Q: How does a small helical binder grip a surface where greasy leucine, valine and proline side chains lie among charged glutamates and exposed backbone? The target is a glycoside hydrolase family 19 protein from Kribbella, possibly just one domain.

Target sequence: MFGARVRRPELVAVGLPGLLAAMEQGQINTPRRVAAFLATLSHESYHEYNIREIGDTRTYGGRGYIQLTGVYNYTEAGEDLGVDLIADPDAAMSLQWSARIAVWYWTVARPRCNEYADTLQFGKICAAIGYPLGNGSEDTRRTDSFKSALRYLTGAVPDGITINRK

Starting minibinder: DKEEYSEKLLEVKNSNLSDKEKGKKMLNILRELIKAMKSKDMKGFNDYKKVVKFFLKYLASKFLKDPKEAEEWIKQ

Predicted starting complex, target first:
Amino acid sequence: MFGARVRRPELVAVGLPGLLAAMEQGQINTPRRVAAFLATLSHESYHEYNIREIGDTRTYGGRGYIQLTGVYNYTEAGEDLGVDLIADPDAAMSLQWSARIAVWYWTVARPRCNEYADTLQFGKICAAIGYPLGNGSEDTRRTDSFKSALRYLTGAVPDGITINRK
Amino acid sequence: DKEEYSEKLLEVKNSNLSDKEKGKKMLNILRELIKAMKSKDMKGFNDYKKVVKFFLKYLASKFLKDPKEAEEWIKQ
């Protein structure tokens, strides 16, 4: 599963209960959906709820599990969740909000991620959440994590996992 | 209530304990989370338990550093 990507076990532990609660709320509750979501987050944030890119001085730079970025996303997430992320962008990497924002992004900002997980279209998840210009080696690494998580949760890797973003 | 467990874990993280003692307390809190997750009304329950068990096994190896101690803890 994700063992080699865990850097800060104390941060993973602290964030895990809230992450599971948010996943339940977002219907990320099947082996395919759980595997896809956690594989994606391991590559965005190493499952660290409070991560921020070192040296990023942008006001609305990447924060938290999903690396929420951009004033539009901060505005929309804040409005939908009922927290003023424009006035307090650091709340996006808080224990209270980081996981809820990640699930908001997975289910609202990119509304087909659960569907793509169900249909094993992992490349479309990479396009929805990952590096916006495409990165074949990063997409491959994320897909390998997805397969590893599926094997752990179900005992096998199904045929038909696609890496094509289109 | 998963927020209760998050608060307990944060309190341990912020404590003055050694890294090893923090790790032991965090592992015990996560084990209690697994026990509490026996609710039959939670969709995704079995998958979430497997996720917690995976992270517990990995975190035990990182926090305890002694493979024999970690294996004994995991077997509980």
């Amino acid at each position: 599963m994700f063992g080699a990507r865990v850097r800060r076990p104390e941060l993973v532990a602290v964030g895990l209960p809230g992450l599971l609660a948010a996943m339940e709320q977002g219907q990320i509750n099947t082996p395919r959906r759980v595997a896809a979501f956690l594989a994606t987050l391991s590559h965005e944030s190493y499952h660290e709820y409070n991560i921020r890119e070192i040296g990023d001085t942008r006001t609305y730079g990447g924060r938290g599990y999903i690396q929420l970025t951009g004033v539009y996303n901060y505005t929309e997430a804040g409005e939908d969740l009922g927290v003023d992320l424009i006035a307090d962008p650091d709340a996006a990497m808080s224990l209270q909000w980081s996981a809820r924002i990640a699930v908001w992004y997975w289910t609202v900002a990119r509304p087909r991620c659960n569907e793509y997980a169900d249909t094993l279209q992992f490349g479309k998840i990479c396009a929805a959440i990952g590096y916006p210009l495409g990165n074949g080696s990063e997409d491959t690494r994320r897909t390998d994590s997805f397969k590893s998580a599926l094997r752990y949760l179900t005992g096998a890797v199904p045929d038909g996992i696609t890496i094509n973003r289109k | 209530d998963k927020e209760e467990y998050s608060e307990k874990l944060l309190e341990v993280k912020n404590s003055n304990l050694s890294d090893k003692e923090k790790g032991k307390k965090m592992l015990n809190i996560l084990r209690e989370l697994i026990k509490a997750m026996k609710s039959k009304d939670m969709k995704g329950f079995n998958d979430y338990k497997k996720v917690v068990k995976f992270f517990l096994k990995y975190l035990a190896s990182k926090f305890l550093k002694d493979p024999k101690e970690a294996e004994e803890w995991i077997k509980q």

A: It has to cover the nonpolar patches while leaving polar groups with water or a partner. All structures and binding effects here are computed predictions, not measurements. Each trial mutates the best binder so far, called the reference.

Q: Trial 1 is L9→V + Y48→R. L9, in helix 1, touches target V14 and P17. Y48, in helix 3, nestles among target L20, M23, E24, I28, N29 and V34, hydrogen-bonding to backbone at E24 and I28. What happens?

A: The pair is predicted to diminish binding greatly. V9 touches target A13 and V14, while R48 makes only a salt bridge to target E24. Arginine probably cannot replace a ring that both fills a pocket and bonds to its rim, though either mutation may contribute.

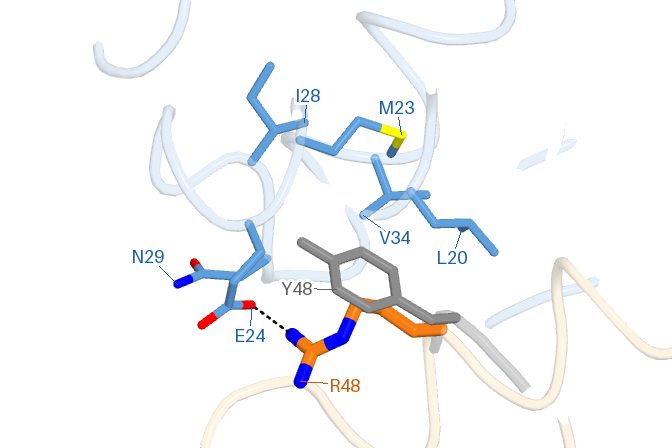
Y48→R beside target L20, M23, E24 and I28, with the old side chain gray, the new one orange and target residues blue. Dashes in these pictures mark polar contacts in a single prediction; the text counts only contacts that most of the models share.

Q: What about Y5→W + L9→R? Both original residues lie against target P17, and L9 also meets V14.

A: Predicted binding diminishes sharply, and no reliable bound arrangement emerges. A charge facing this nonpolar patch is a plausible cause, but so is tryptophan's bulk.

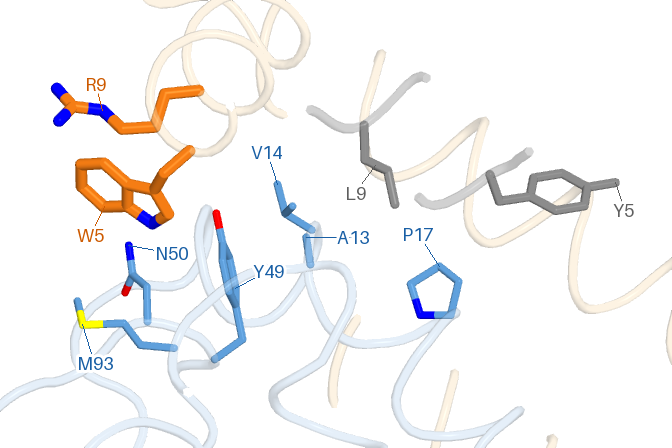
Y5→W + L9→R, overlaid on the reference pose near target A13, V14 and P17.

Q: And K50→A + F54→R in helix 3? K50 touches target L153 and bonds to its backbone, and F54 covers target M1, F2, G3 and Y152. Both use their own backbone to hydrogen-bond with Y152.

A: This is expected to diminish binding severely. A50 has no lasting contact, and R54 leaves the target's N-terminal residues, touching L153 and bonding to Y152's backbone. Lost nonpolar packing probably matters, but the mutations' shares cannot be separated.

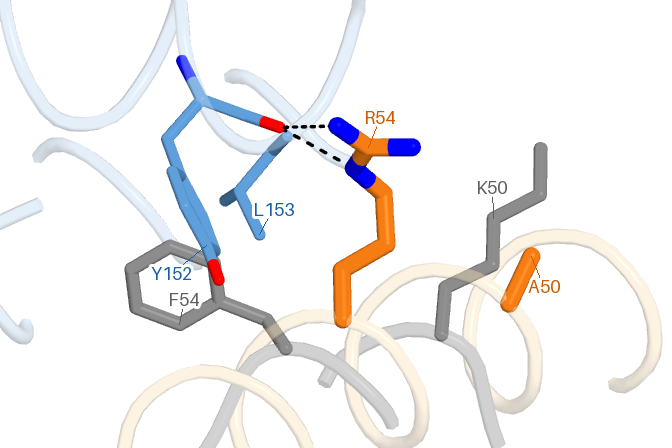
K50→A + F54→R near target Y152 and L153, with the reference overlaid on the new pose.

Q: Trial 4 is L30→V + Y48→V. L30, in helix 2, touches target A13, and Y48 occupies its pocket. How do valines fare?

A: They are predicted to diminish binding greatly, so the starting design remains the reference. V30 meets target L16, but V48 holds on to nothing, probably being too short to reach into the pocket.

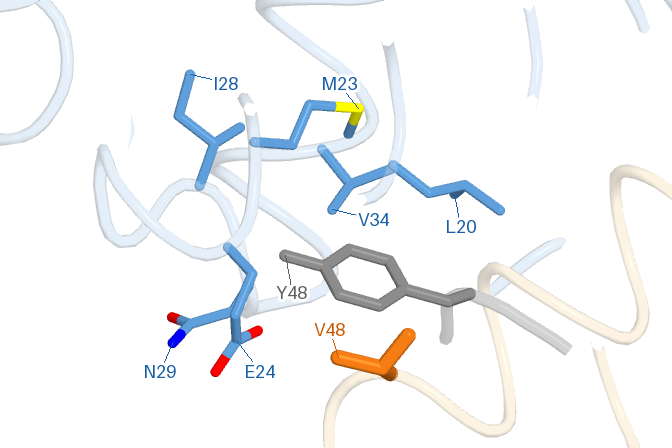
Y48→V beside target L20, M23, E24, I28, N29 and V34.

Q: What does K2→P do? K2 rests on target P17, L20 and A21 and forms a salt bridge with E24.

A: It is predicted to boost binding and becomes the reference. P2 retains target P17 and A21, while target E24 gains hydrogen bonds from binder Y48 and the K43 backbone. Proline is well tolerated at a helix start, and removing lysine may free E24 for these partners.

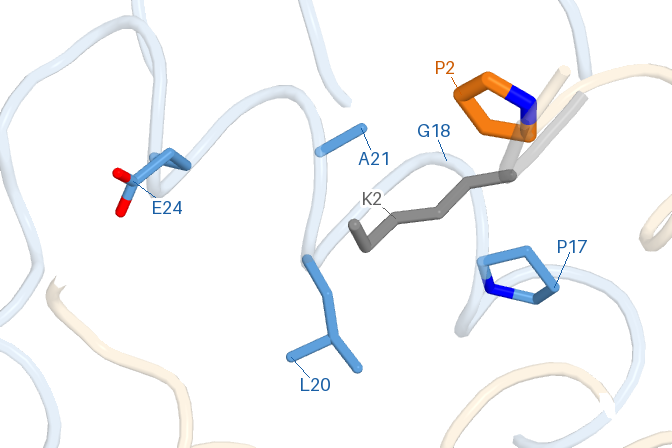
K2→P near target P17, L20, A21 and E24.

Q: Then P2→I + D47→T? P2 touches target P17 and A21, and D47, in helix 3, touches target P31.

A: Together they boost predicted binding, and both carry forward. I2 keeps proline's partners, while T47 meets target V34 and L153. Threonine's methyl group plausibly suits these nonpolar neighbours better than a carboxylate, although neither mutation is isolated.

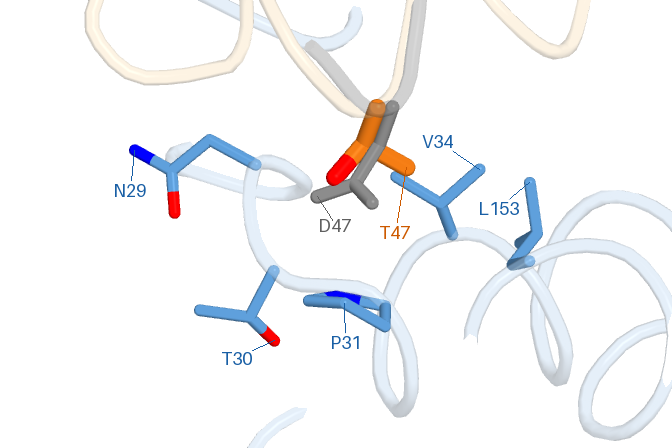
D47→T near target P31, V34 and L153.

Q: How about S61→H, at a helix 3 position with no persistent target contact?

A: Predicted binding is essentially unchanged, so the reference stays. Histidine finds no steady partner either.

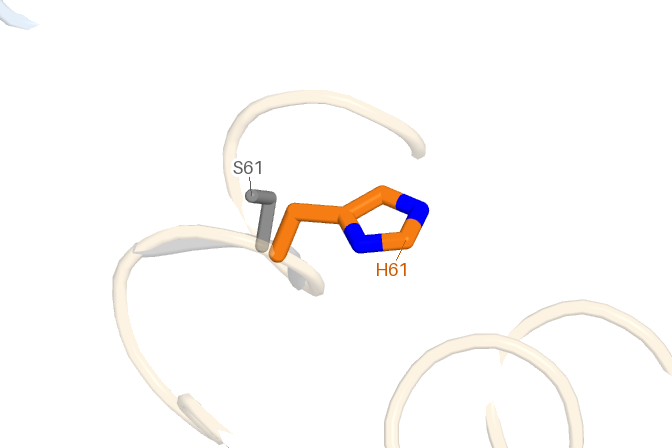
S61→H, with no target residue close enough to show.

Q: And E3→Q in helix 1, where E3 touches target A21?

A: It is computed to be neutral and is not kept. Q3 only grazes target G18, suggesting that the charge here matters little.

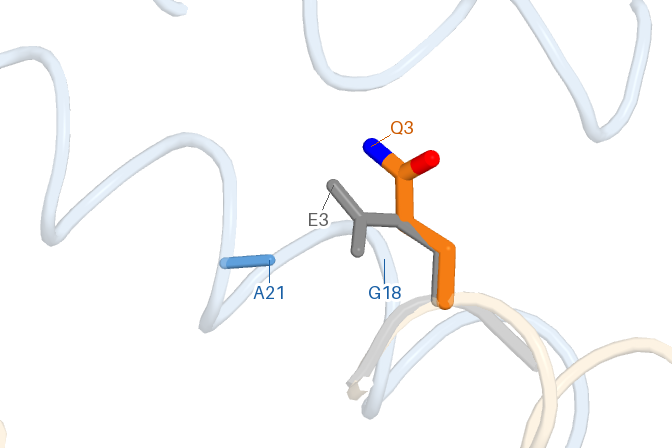
E3→Q near target G18 and A21.

Q: Trial 9 is K13→V + F54→I. K13, in helix 1, lies along target E10 and V14, while F54 covers target M1, F2 and Y152. What follows?

A: Modelled binding holds level, and the reference stands. V13 keeps both partners. I54 retains target M1 and Y152 but loses F2 and the hydrogen bond to Y152. Nonpolar bulk may be enough at 54, even without a ring.

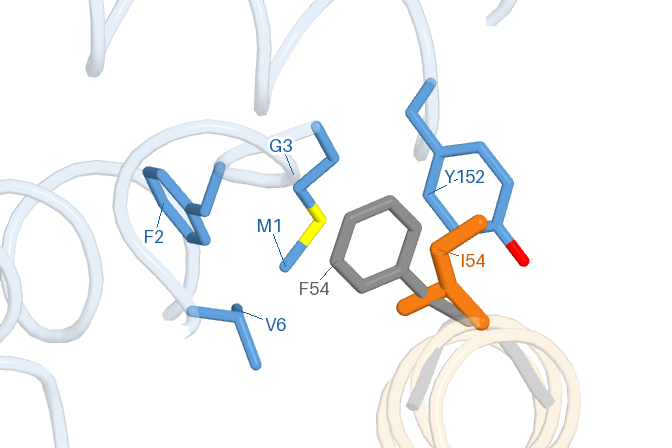
F54→I near target M1, F2 and Y152.

Q: What of G44→H? This loop glycine's backbone hydrogen-bonds to target E24.

A: No real change in binding is predicted, so glycine stays. H44 bonds to target E24 and touches N29, but losses elsewhere, including binder K43's bond to E24, may offset the gains.

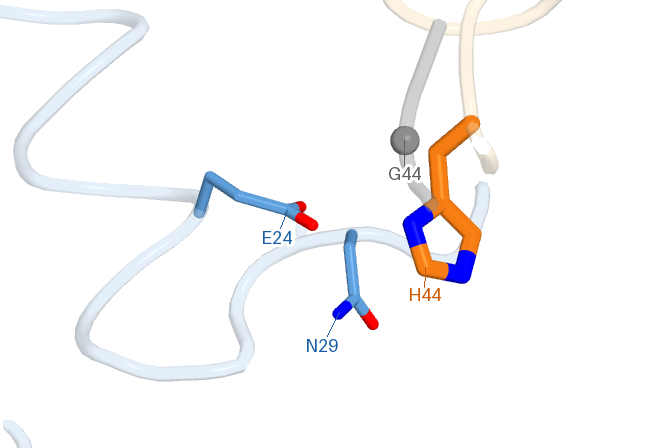
G44→H beside target E24 and N29.

Q: And S6→D + E7→S in helix 1? S6 touches target P17 and L95 and bonds to backbone at V14 and G18, while E7 just brushes target L95.

A: Expected binding stays about the same, and neither is adopted. D6 keeps all but the V14 bond, and S7 has no regular partner. Another small polar residue apparently serves at 6.

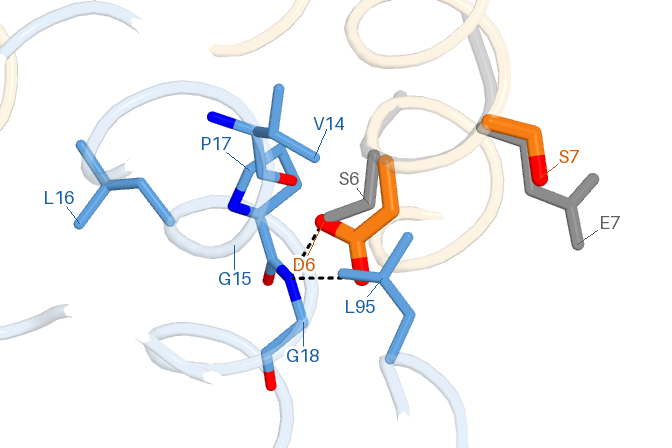
S6→D + E7→S near target V14, P17, G18 and L95.

Q: Trial 12 is L56→R + S61→H. Neither helix 3 residue consistently touches the target. What is the result?

A: The pair is predicted to boost binding and becomes the reference. Neither new side chain engages the target steadily. Binder V52 gains target L16 and binder S6 loses its bond to target G18, which hardly explains the boost. Since S61→H alone is neutral, L56→R or the combination is probably responsible.

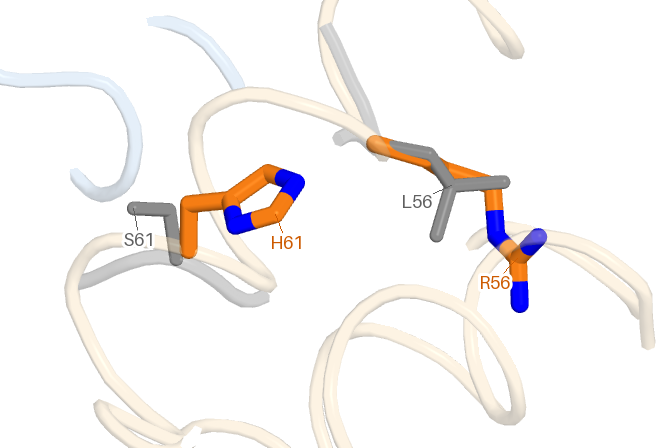
L56→R + S61→H, with no target residue near enough to draw.

Q: What about Y58→V in helix 3? The tyrosine lies over target G3, V6 and P9.

A: Predicted binding barely moves, and tyrosine stays. V58 still meets target V6 and P9, so the ring seems dispensable.

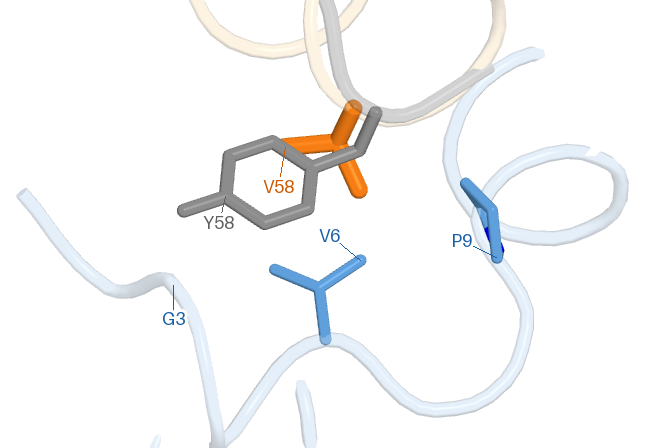
Y58→V near target G3, V6 and P9.

Q: And L33→V, where helix 2 touches target P17?

A: Binding is modelled as comparable, leaving the reference in place. The shorter valine still reaches P17, which may be all this position needs.

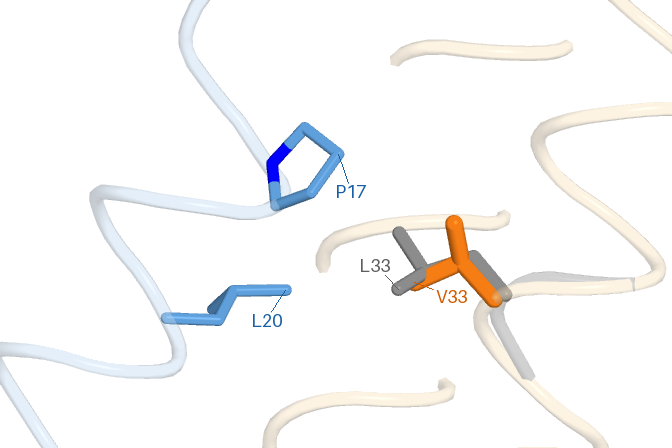
L33→V near target P17 and L20.

Q: How does E3→H + K50→H fare? E3 touches target A21, and K50 both contacts and hydrogen-bonds to target Y152 and L153.

A: It is predicted to leave binding much as it is, and is not kept. H3 skims target G18 and A21. H50 retains only its backbone bond to target Y152, suggesting that lysine's side chain is replaceable.

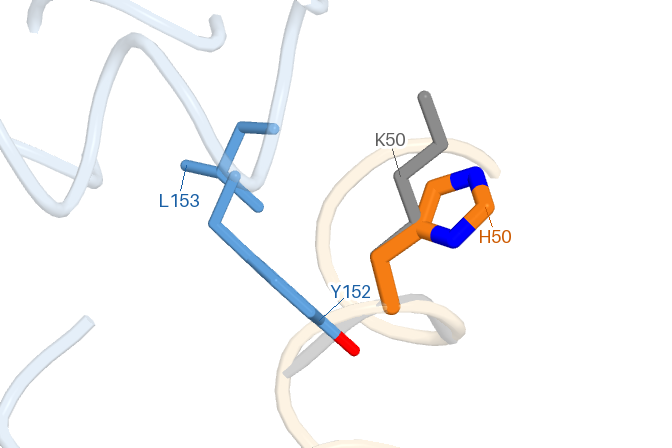
K50→H beside target Y152 and L153.

Q: Which design comes out best overall?

A: The one from trial 12, carrying K2→I + D47→T + L56→R + S61→H. Relative to the start, these are predicted to boost binding greatly, with a confidently modelled interface.

Its sequence: DIEEYSEKLLEVKNSNLSDKEKGKKMLNILRELIKAMKSKDMKGFNTYKKVVKFFRKYLAHKFLKDPKEAEEWIKQ

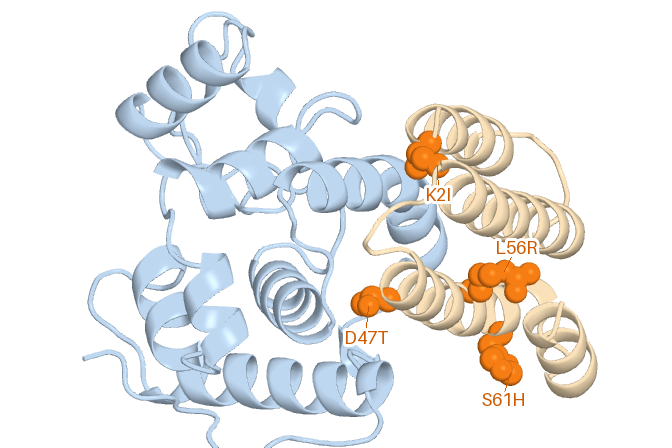
The final complex, with the target pale blue, the binder pale orange and side chains differing from the start as orange spheres.

Q: So what does this target want from a binder?

A: The predictions favor a nonpolar face secured by hydrogen bonds. Binder Y48 appears central, filling the pocket around target L20, M23 and I28 and joining the binder's 43–44 backbone in bonding to target E24. Binder L9 covers target V14 and P17, F55 covers target V12 and L16, and phenylalanine or isoleucine at 54 meets target M1 and Y152.

They also favor an uncharged residue at binder position 2, with isoleucine there and threonine at 47 doing best as a pair. Arginine at 56 with histidine at 61 helps for unclear reasons. Position 6 accepts serine or aspartate, while 13, 33 and 58 tolerate valine. The predictions argue against arginine at 9, 48 or 54 and valine at 9 or 48, although each warning comes from paired mutations.